# Nanobody variants against an acyl carrier protein

Target, acyl carrier protein from Pseudomonadota: MNASDLDKVRGFVAGMLRDHDDHGAFSDSESLIKVGRLDSLSVVKLVTFLEGDFAVDFGEVEFDPQRLDSVNGIAAVIEEYRALH

Starting nanobody, numbered sequentially along the chain: QVQLVESVGGLVQPGDSLRLSCAASGPKFRGYSIAWFRQVPGKEREFVSHIHITGLTQYADSVEGRFTISRDSAKRTVYLQMNTLAPEDTAAYYCAAIRPTVDLDIRPSDMESWGQGTLVTVSS

Predicted structure:
Amino acid sequence: MNASDLDKVRGFVAGMLRDHDDHGAFSDSESLIKVGRLDSLSVVKLVTFLEGDFAVDFGEVEFDPQRLDSVNGIAAVIEEYRALH
Amino acid sequence: QVQLVESVGGLVQPGDSLRLSCAASGPKFRGYSIAWFRQVPGKEREFVSHIHITGLTQYADSVEGRFTISRDSAKRTVYLQMNTLAPEDTAAYYCAAIRPTVDLDIRPSDMESWGQGTLVTVSS
Repeated sequence: MNASDLDKVRGFVAGMLRDHDDHGAFSDSESLIKVGRLDSLSVVKLVTFLEGDFAVDFGEVEFDPQRLDSVNGIAAVIEEYRALH
Repeated sequence: QVQLVESVGGLVQPGDSLRLSCAASGPKFRGYSIAWFRQVPGKEREFVSHIHITGLTQYADSVEGRFTISRDSAKRTVYLQMNTLAPEDTAAYYCAAIRPTVDLDIRPSDMESWGQGTLVTVSS
């Protein structure tokens, strides 16, 4: 994944966290959903972002919240979809 | 193309329960959110319930607390458990599929595929 795409993912995550009044720093490997920094509506927004901005099709890549739990996990889902095509 | 088939409905008494199923076939069904609508003759289809691919559920006010939507991905099936049925629940019930959205205003015009409908009659 190129640096521009990864920055887009980081920016989206930061935006969702700010919407929850969470201004804390996060690393690419840090858990976001499991630890409660993002809620279930945030996961719906994340799915929509991945479909809109990265053309990920969750009919082809199984939805699994454990895989979407960090920036690195999100990046891996995008890369898996790209590899199928 | 997702294809949707509702289970057979039925005639029930007030206070009874009934479970409808919506069987999905075709590629990529896991990527679709599923909604239930119902229609009384001469009226528009009205929203009943919705389940997002993430598992988030929504209900119309008129059914909340009485109806439960669920998904069994292994069986490619969405269920609508209808408890405490009343004569006003009499309608043709339709399942429908839509690409996932954050918009919680689920309208019939947004649906991409429809089942054929199944009649539920609650005697008066």

All structures and binding outcomes here are predicted from models of the complex, not measured.

## 1. T54→L

T54, in the nanobody's CDR2, rests against target V43, V44 and F63. Mutation to leucine causes a large predicted loss, and the starting design remains the parent sequence. The variant has no reliable docked position. Leucine suits hydrophobic neighbors chemically, so its greater bulk or different branching is the likely problem.

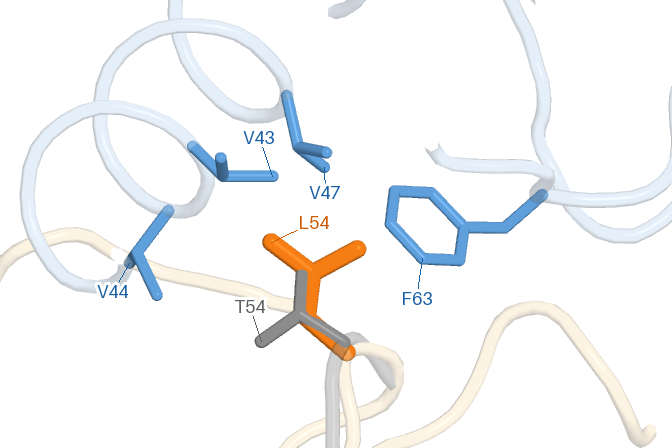
T54→L overlaid on the parent's pose, with the old side chain gray, the new one orange and target V43, V44, V47 and F63 blue. Dashes in these pictures mark polar contacts in a single prediction; only those that persist from model to model count as bonds in the text.

## 2. T57→I

This mutation makes CDR2 residue T57, which has no persistent contact with the target, more hydrophobic. Predicted binding is essentially unchanged, and the mutation is not kept. Isoleucine also stays clear of the target, probably leaving its added nonpolar surface unused.

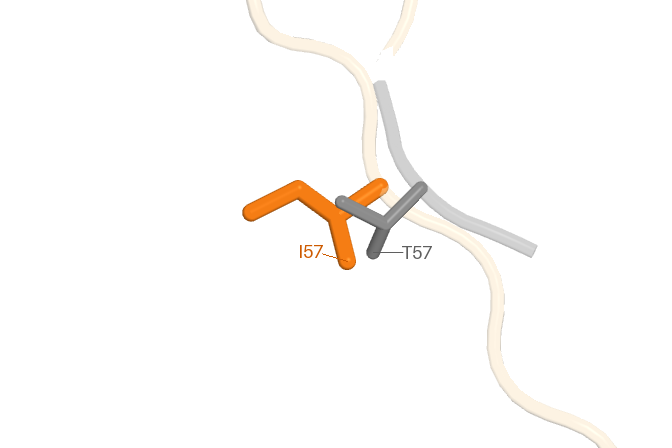
T57→I, with no target residue near enough to draw.

## 3. T54→N

Asparagine replaces the nanobody threonine that contacts target V43, V44 and F63. The modelled interface deteriorates sharply, so T54 stays. No dependable binding arrangement emerges. Asparagine is larger than threonine and lacks its branch near the backbone, and its amide is probably costly to bury here.

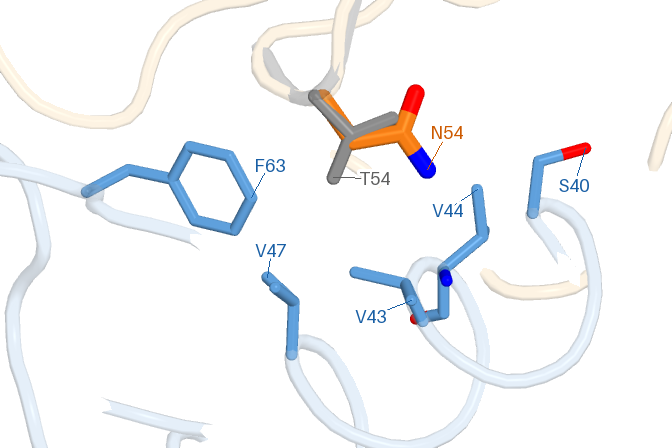
T54→N overlaid on the parent's pose, beside target S40, V43, V44, V47 and F63.

## 4. L56→M

CDR2 residue L56, which lies against target V44, becomes the more flexible methionine. The predicted effect is negligible, and the parent sequence stands. M56 keeps the V44 contact, while nanobody H52 gains one with target V47. Either nonpolar side chain seems adequate to cover this valine.

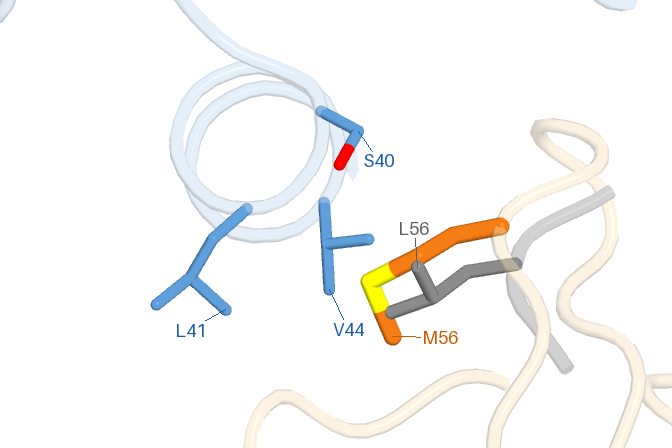
L56→M near target S40, L41 and V44.

## 5. T54→M

Methionine offers a long, unbranched chain in place of nanobody T54, which sits on target V43, V44 and F63. Predicted binding is much weaker, and the variant is discarded. Its placement on the target is uncertain. Flexibility apparently cannot make up for extra length in a space fitted to threonine.

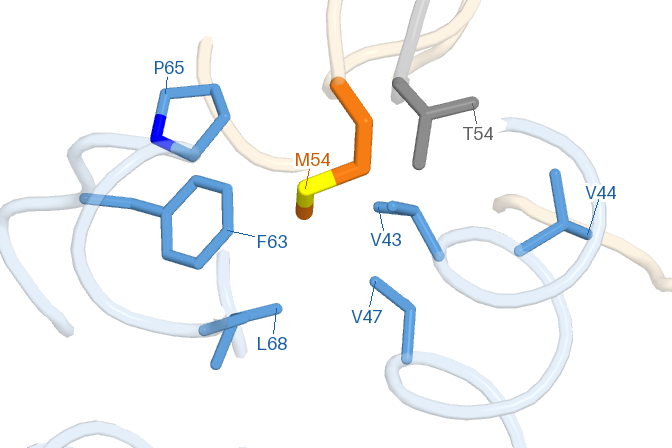
T54→M with target V43, V44, V47, F63, P65 and L68.

## 6. I53→T

I53 of CDR2 makes hydrophobic contact with target V47 and F58. Substituting threonine brings a large predicted loss, so isoleucine is retained. The model cannot place the variant with confidence. Threonine preserves the branching but is shorter and more polar, and probably covers this oily patch poorly.

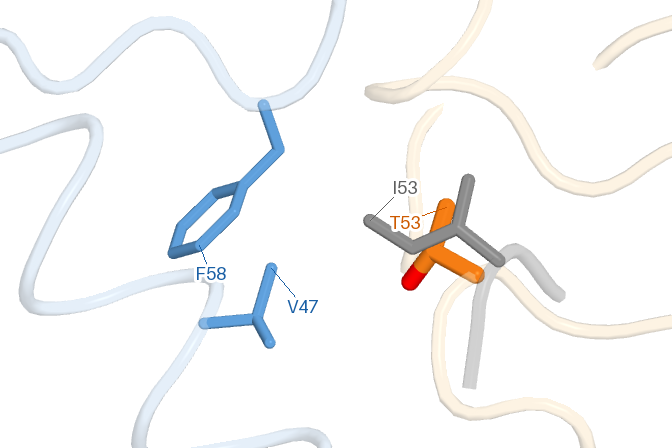
I53→T beside target V47 and F58.

## 7. R30→N

R30, in CDR1, only grazes target F58, G59 and E62. With the shorter, neutral asparagine, the modelled interface holds about level, and the parent sequence keeps R30. N30 still brushes F58 and G59 but no longer reaches E62. In this parent, arginine's loose contacts appear to contribute little.

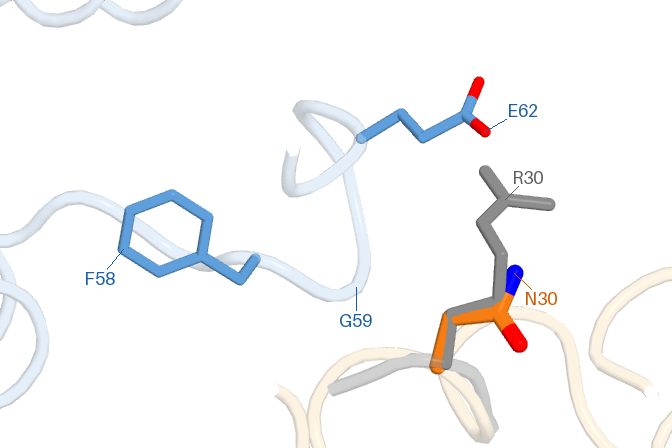
R30→N near target F58, G59 and E62.

## 8. G31→S

Serine adds a small side chain to CDR1 at G31, which lightly touches target F58 and G59. A steep predicted loss follows, and glycine stays. The variant has no well-defined binding position. The nanobody may approach too closely here to fit a side chain, or need a backbone shape that glycine favors.

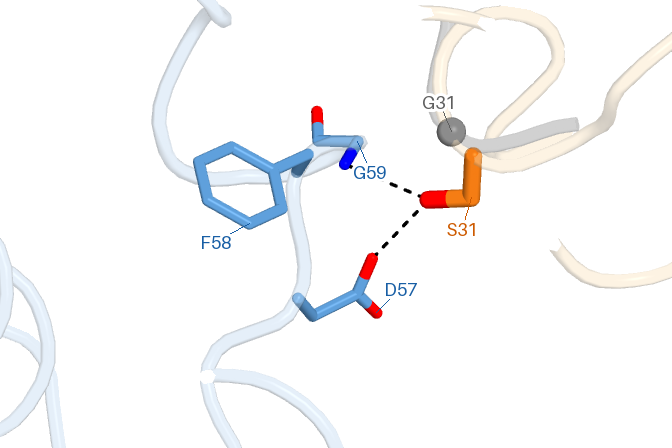
G31→S next to target D57, F58 and G59.

## 9. I53→D

This mutation puts a negative charge at nanobody I53, whose partners are target V47 and F58. The modelled interface deteriorates greatly, leaving the parent sequence unchanged. No convincing complex results. Like threonine, aspartate removes nonpolar surface, and it may also be repelled by target E51.

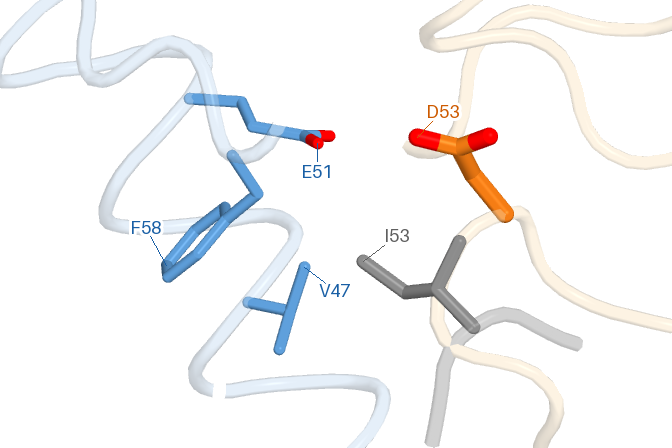
I53→D with target V47, E51 and F58.

## 10. P100→Q

P100 in CDR3 makes only glancing contact with target V47 and E51. Glutamine gives a predicted gain, and this variant becomes the parent sequence. Q100 settles against both residues and hydrogen bonds to target T48 and E51. Its amide can donate hydrogen bonds, as proline cannot, which probably suits this polar stretch of helix.

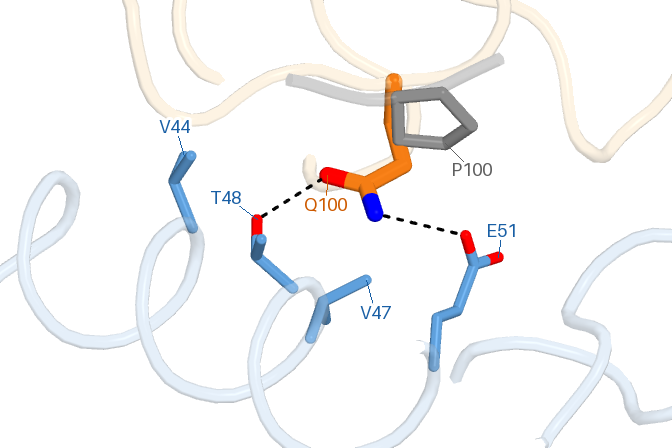
P100→Q against target V44, V47, T48 and E51.

## 11. R99→I

In the current parent, CDR3 residue R99 forms salt bridges with target E51 and D57. Replacing it with isoleucine makes predicted binding far weaker, so arginine remains. The variant cannot be docked reliably. A short hydrocarbon side chain presumably leaves both carboxylates without their partner.

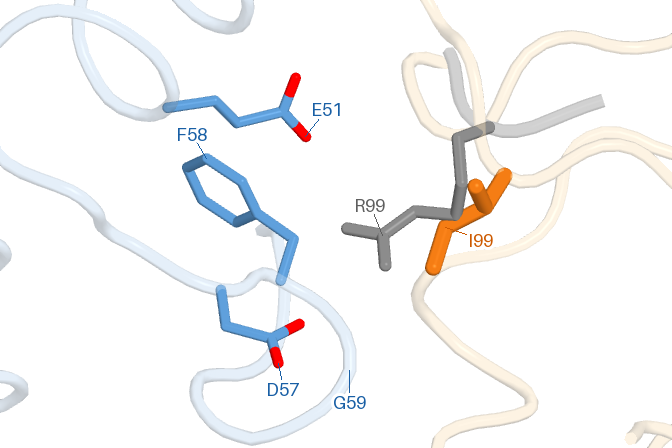
R99→I near target E51, D57, F58 and G59.

## 12. G31→H

Histidine introduces a ring at nanobody G31, which skims target F58 and G59. The result is a large predicted loss, and the mutation is dropped. As with serine, no trustworthy binding arrangement appears, consistent with limited room or a need for glycine's backbone freedom.

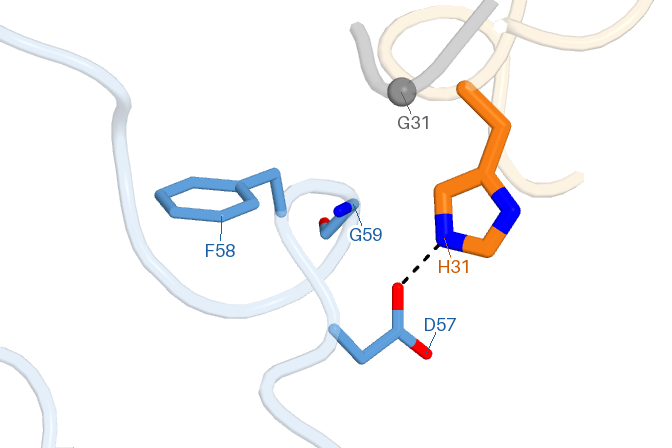
G31→H beside target D57, F58 and G59.

## 13. V102→L

CDR3 residue V102, now in contact with target K45 and T48, is lengthened to leucine. The modelled interface improves, and L102 joins Q100 in the parent sequence. Leucine keeps both contacts and also reaches target V44, plausibly burying more nonpolar surface. Elsewhere, nanobody R30 gains a salt bridge with target E62 and nanobody I53 loses contact with target V47, so the benefit may not be wholly local.

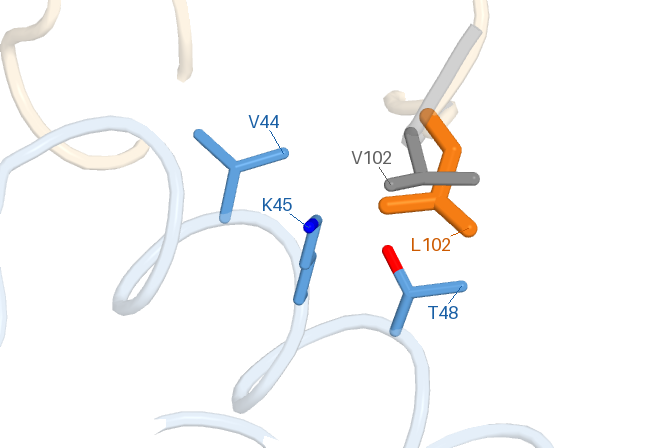
V102→L against target V44, K45 and T48.

## 14. R99→K

Lysine conserves the positive charge of nanobody R99, which bridges target E51 and D57. Predicted binding is much weaker, and the variant is set aside. K99 pairs only with D57. The nanobody also loses R30's salt bridge to target E62 and L56's contact with target S40. Charge alone seems insufficient, since spanning both acids probably takes arginine's longer reach and broad guanidinium group.

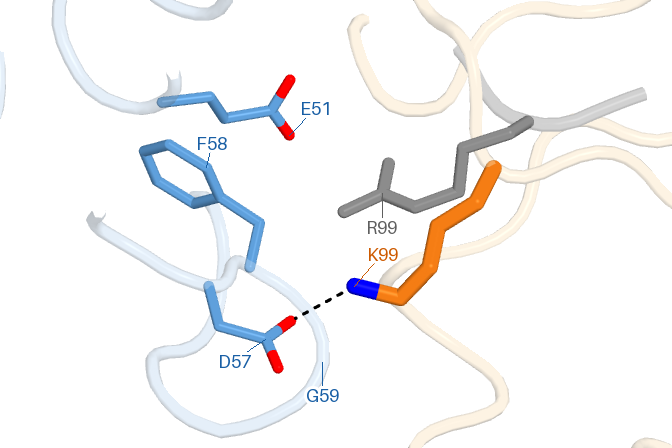
R99→K with target E51, D57, F58 and G59.

## 15. Q100→H

Nanobody Q100 lies against target V47 and E51 and hydrogen bonds to T48 and E51. Histidine yields a predicted gain and is carried forward with L102. H100 keeps its contact and hydrogen bond with E51 but gives up V47 and T48, while nanobody K28 stops packing against target D57. These contacts do not explain the gain, though a more rigid hydrogen-bond donor may help.

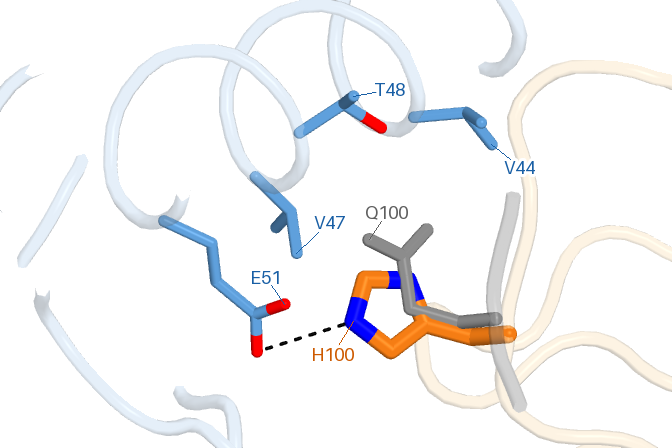
Q100→H near target V44, V47, T48 and E51.

## 16. R30→F

Nanobody R30 now rests on target G59 and E62, forming a salt bridge with the latter. With phenylalanine the modelled interface deteriorates severely, so R30 is kept. F30 contacts target G59, V61 and E62 and makes a backbone-to-backbone hydrogen bond with G59. These apparently cannot replace the salt bridge, which had not yet formed when asparagine was tolerated.

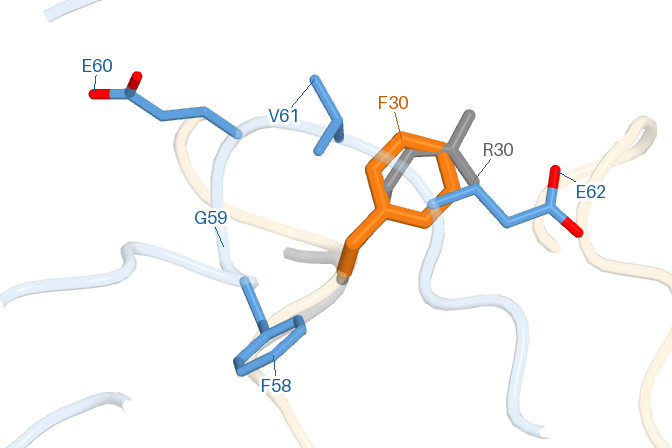
R30→F along target F58, G59, E60, V61 and E62.

## 17. T54→D

Aspartate replaces nanobody T54, which in this parent touches target V43, V44, V47 and F63. The predicted loss is large, and threonine stays. The model finds no secure placement. Burying a charge is probably unfavorable, and the losses with leucine, asparagine and methionine suggest that threonine's compact shape also matters.

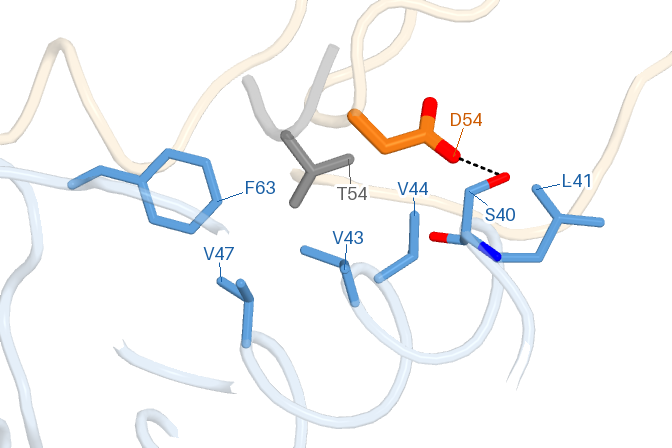
T54→D among target S40, L41, V43, V44, V47 and F63.

## 18. R30→D

This mutation reverses the charge of nanobody R30, which contacts target G59 and pairs with E62. Predicted binding weakens drastically, and the parent sequence is retained. The variant lacks a credible docked position. Aspartate removes the salt bridge and is probably repelled by the acidic target loop.

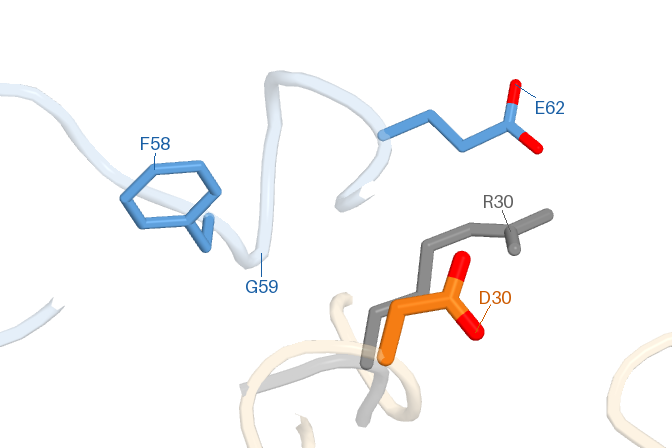
R30→D near target F58, G59 and E62.

## 19. G31→R

A long, positively charged arginine replaces nanobody G31, which is in light contact with target F58 and G59. The modelled interface deteriorates substantially, and the mutation is not adopted. R31 forms a salt bridge with target D57, but nanobody R30, I53 and L56 lose packing against target E62, F58 and S40, respectively. Accommodating a side chain here seems to disturb the wider fit.

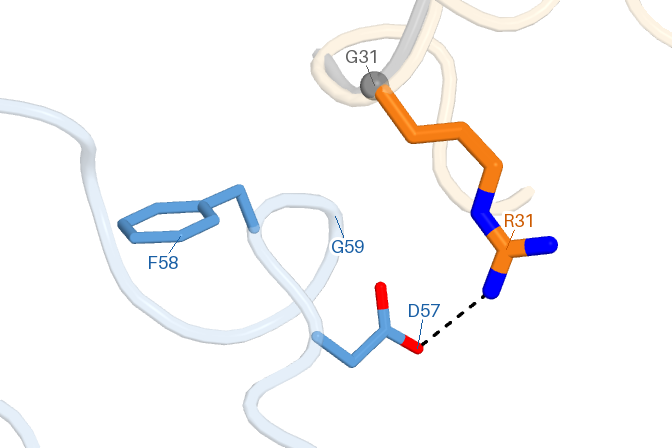
G31→R beside target D57, F58 and G59.

## Final design

The best design combines P100→H, reached through glutamine, with V102→L. Its interface is modelled with confidence, and its predicted binding is much stronger than that of the starting nanobody.

Final sequence: QVQLVESVGGLVQPGDSLRLSCAASGPKFRGYSIAWFRQVPGKEREFVSHIHITGLTQYADSVEGRFTISRDSAKRTVYLQMNTLAPEDTAAYYCAAIRHTLDLDIRPSDMESWGQGTLVTVSS

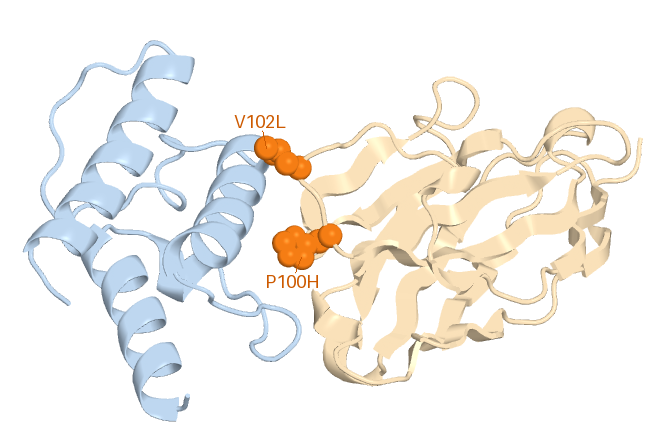
The final complex, with the target pale blue, the nanobody pale orange and the side chains that differ from the start as orange spheres.

## What the target favors

The predictions favor close-fitting side chains on the target's hydrophobic patch of V43, V44, V47, F58 and F63. Nanobody position 53 prefers isoleucine to smaller polar residues, and position 54 prefers compact threonine to every replacement tried. H52 and L56 cover target V44, with methionine also tolerated at 56. Leucine at 102 extends this coverage across target V44 and K45.

The target's acidic residues favor well-placed positive charges and hydrogen-bond donors. Nanobody R99 spans E51 and D57, R30 pairs with E62, and H100 hydrogen bonds to E51. Nanobody K28, never varied, pairs with D57 and E60.

The models argue against acidic residues at nanobody positions 30, 53 and 54, extra bulk at 54, and replacing R99, even with lysine. They also favor keeping glycine at 31, where even a new salt bridge comes with weaker predicted binding.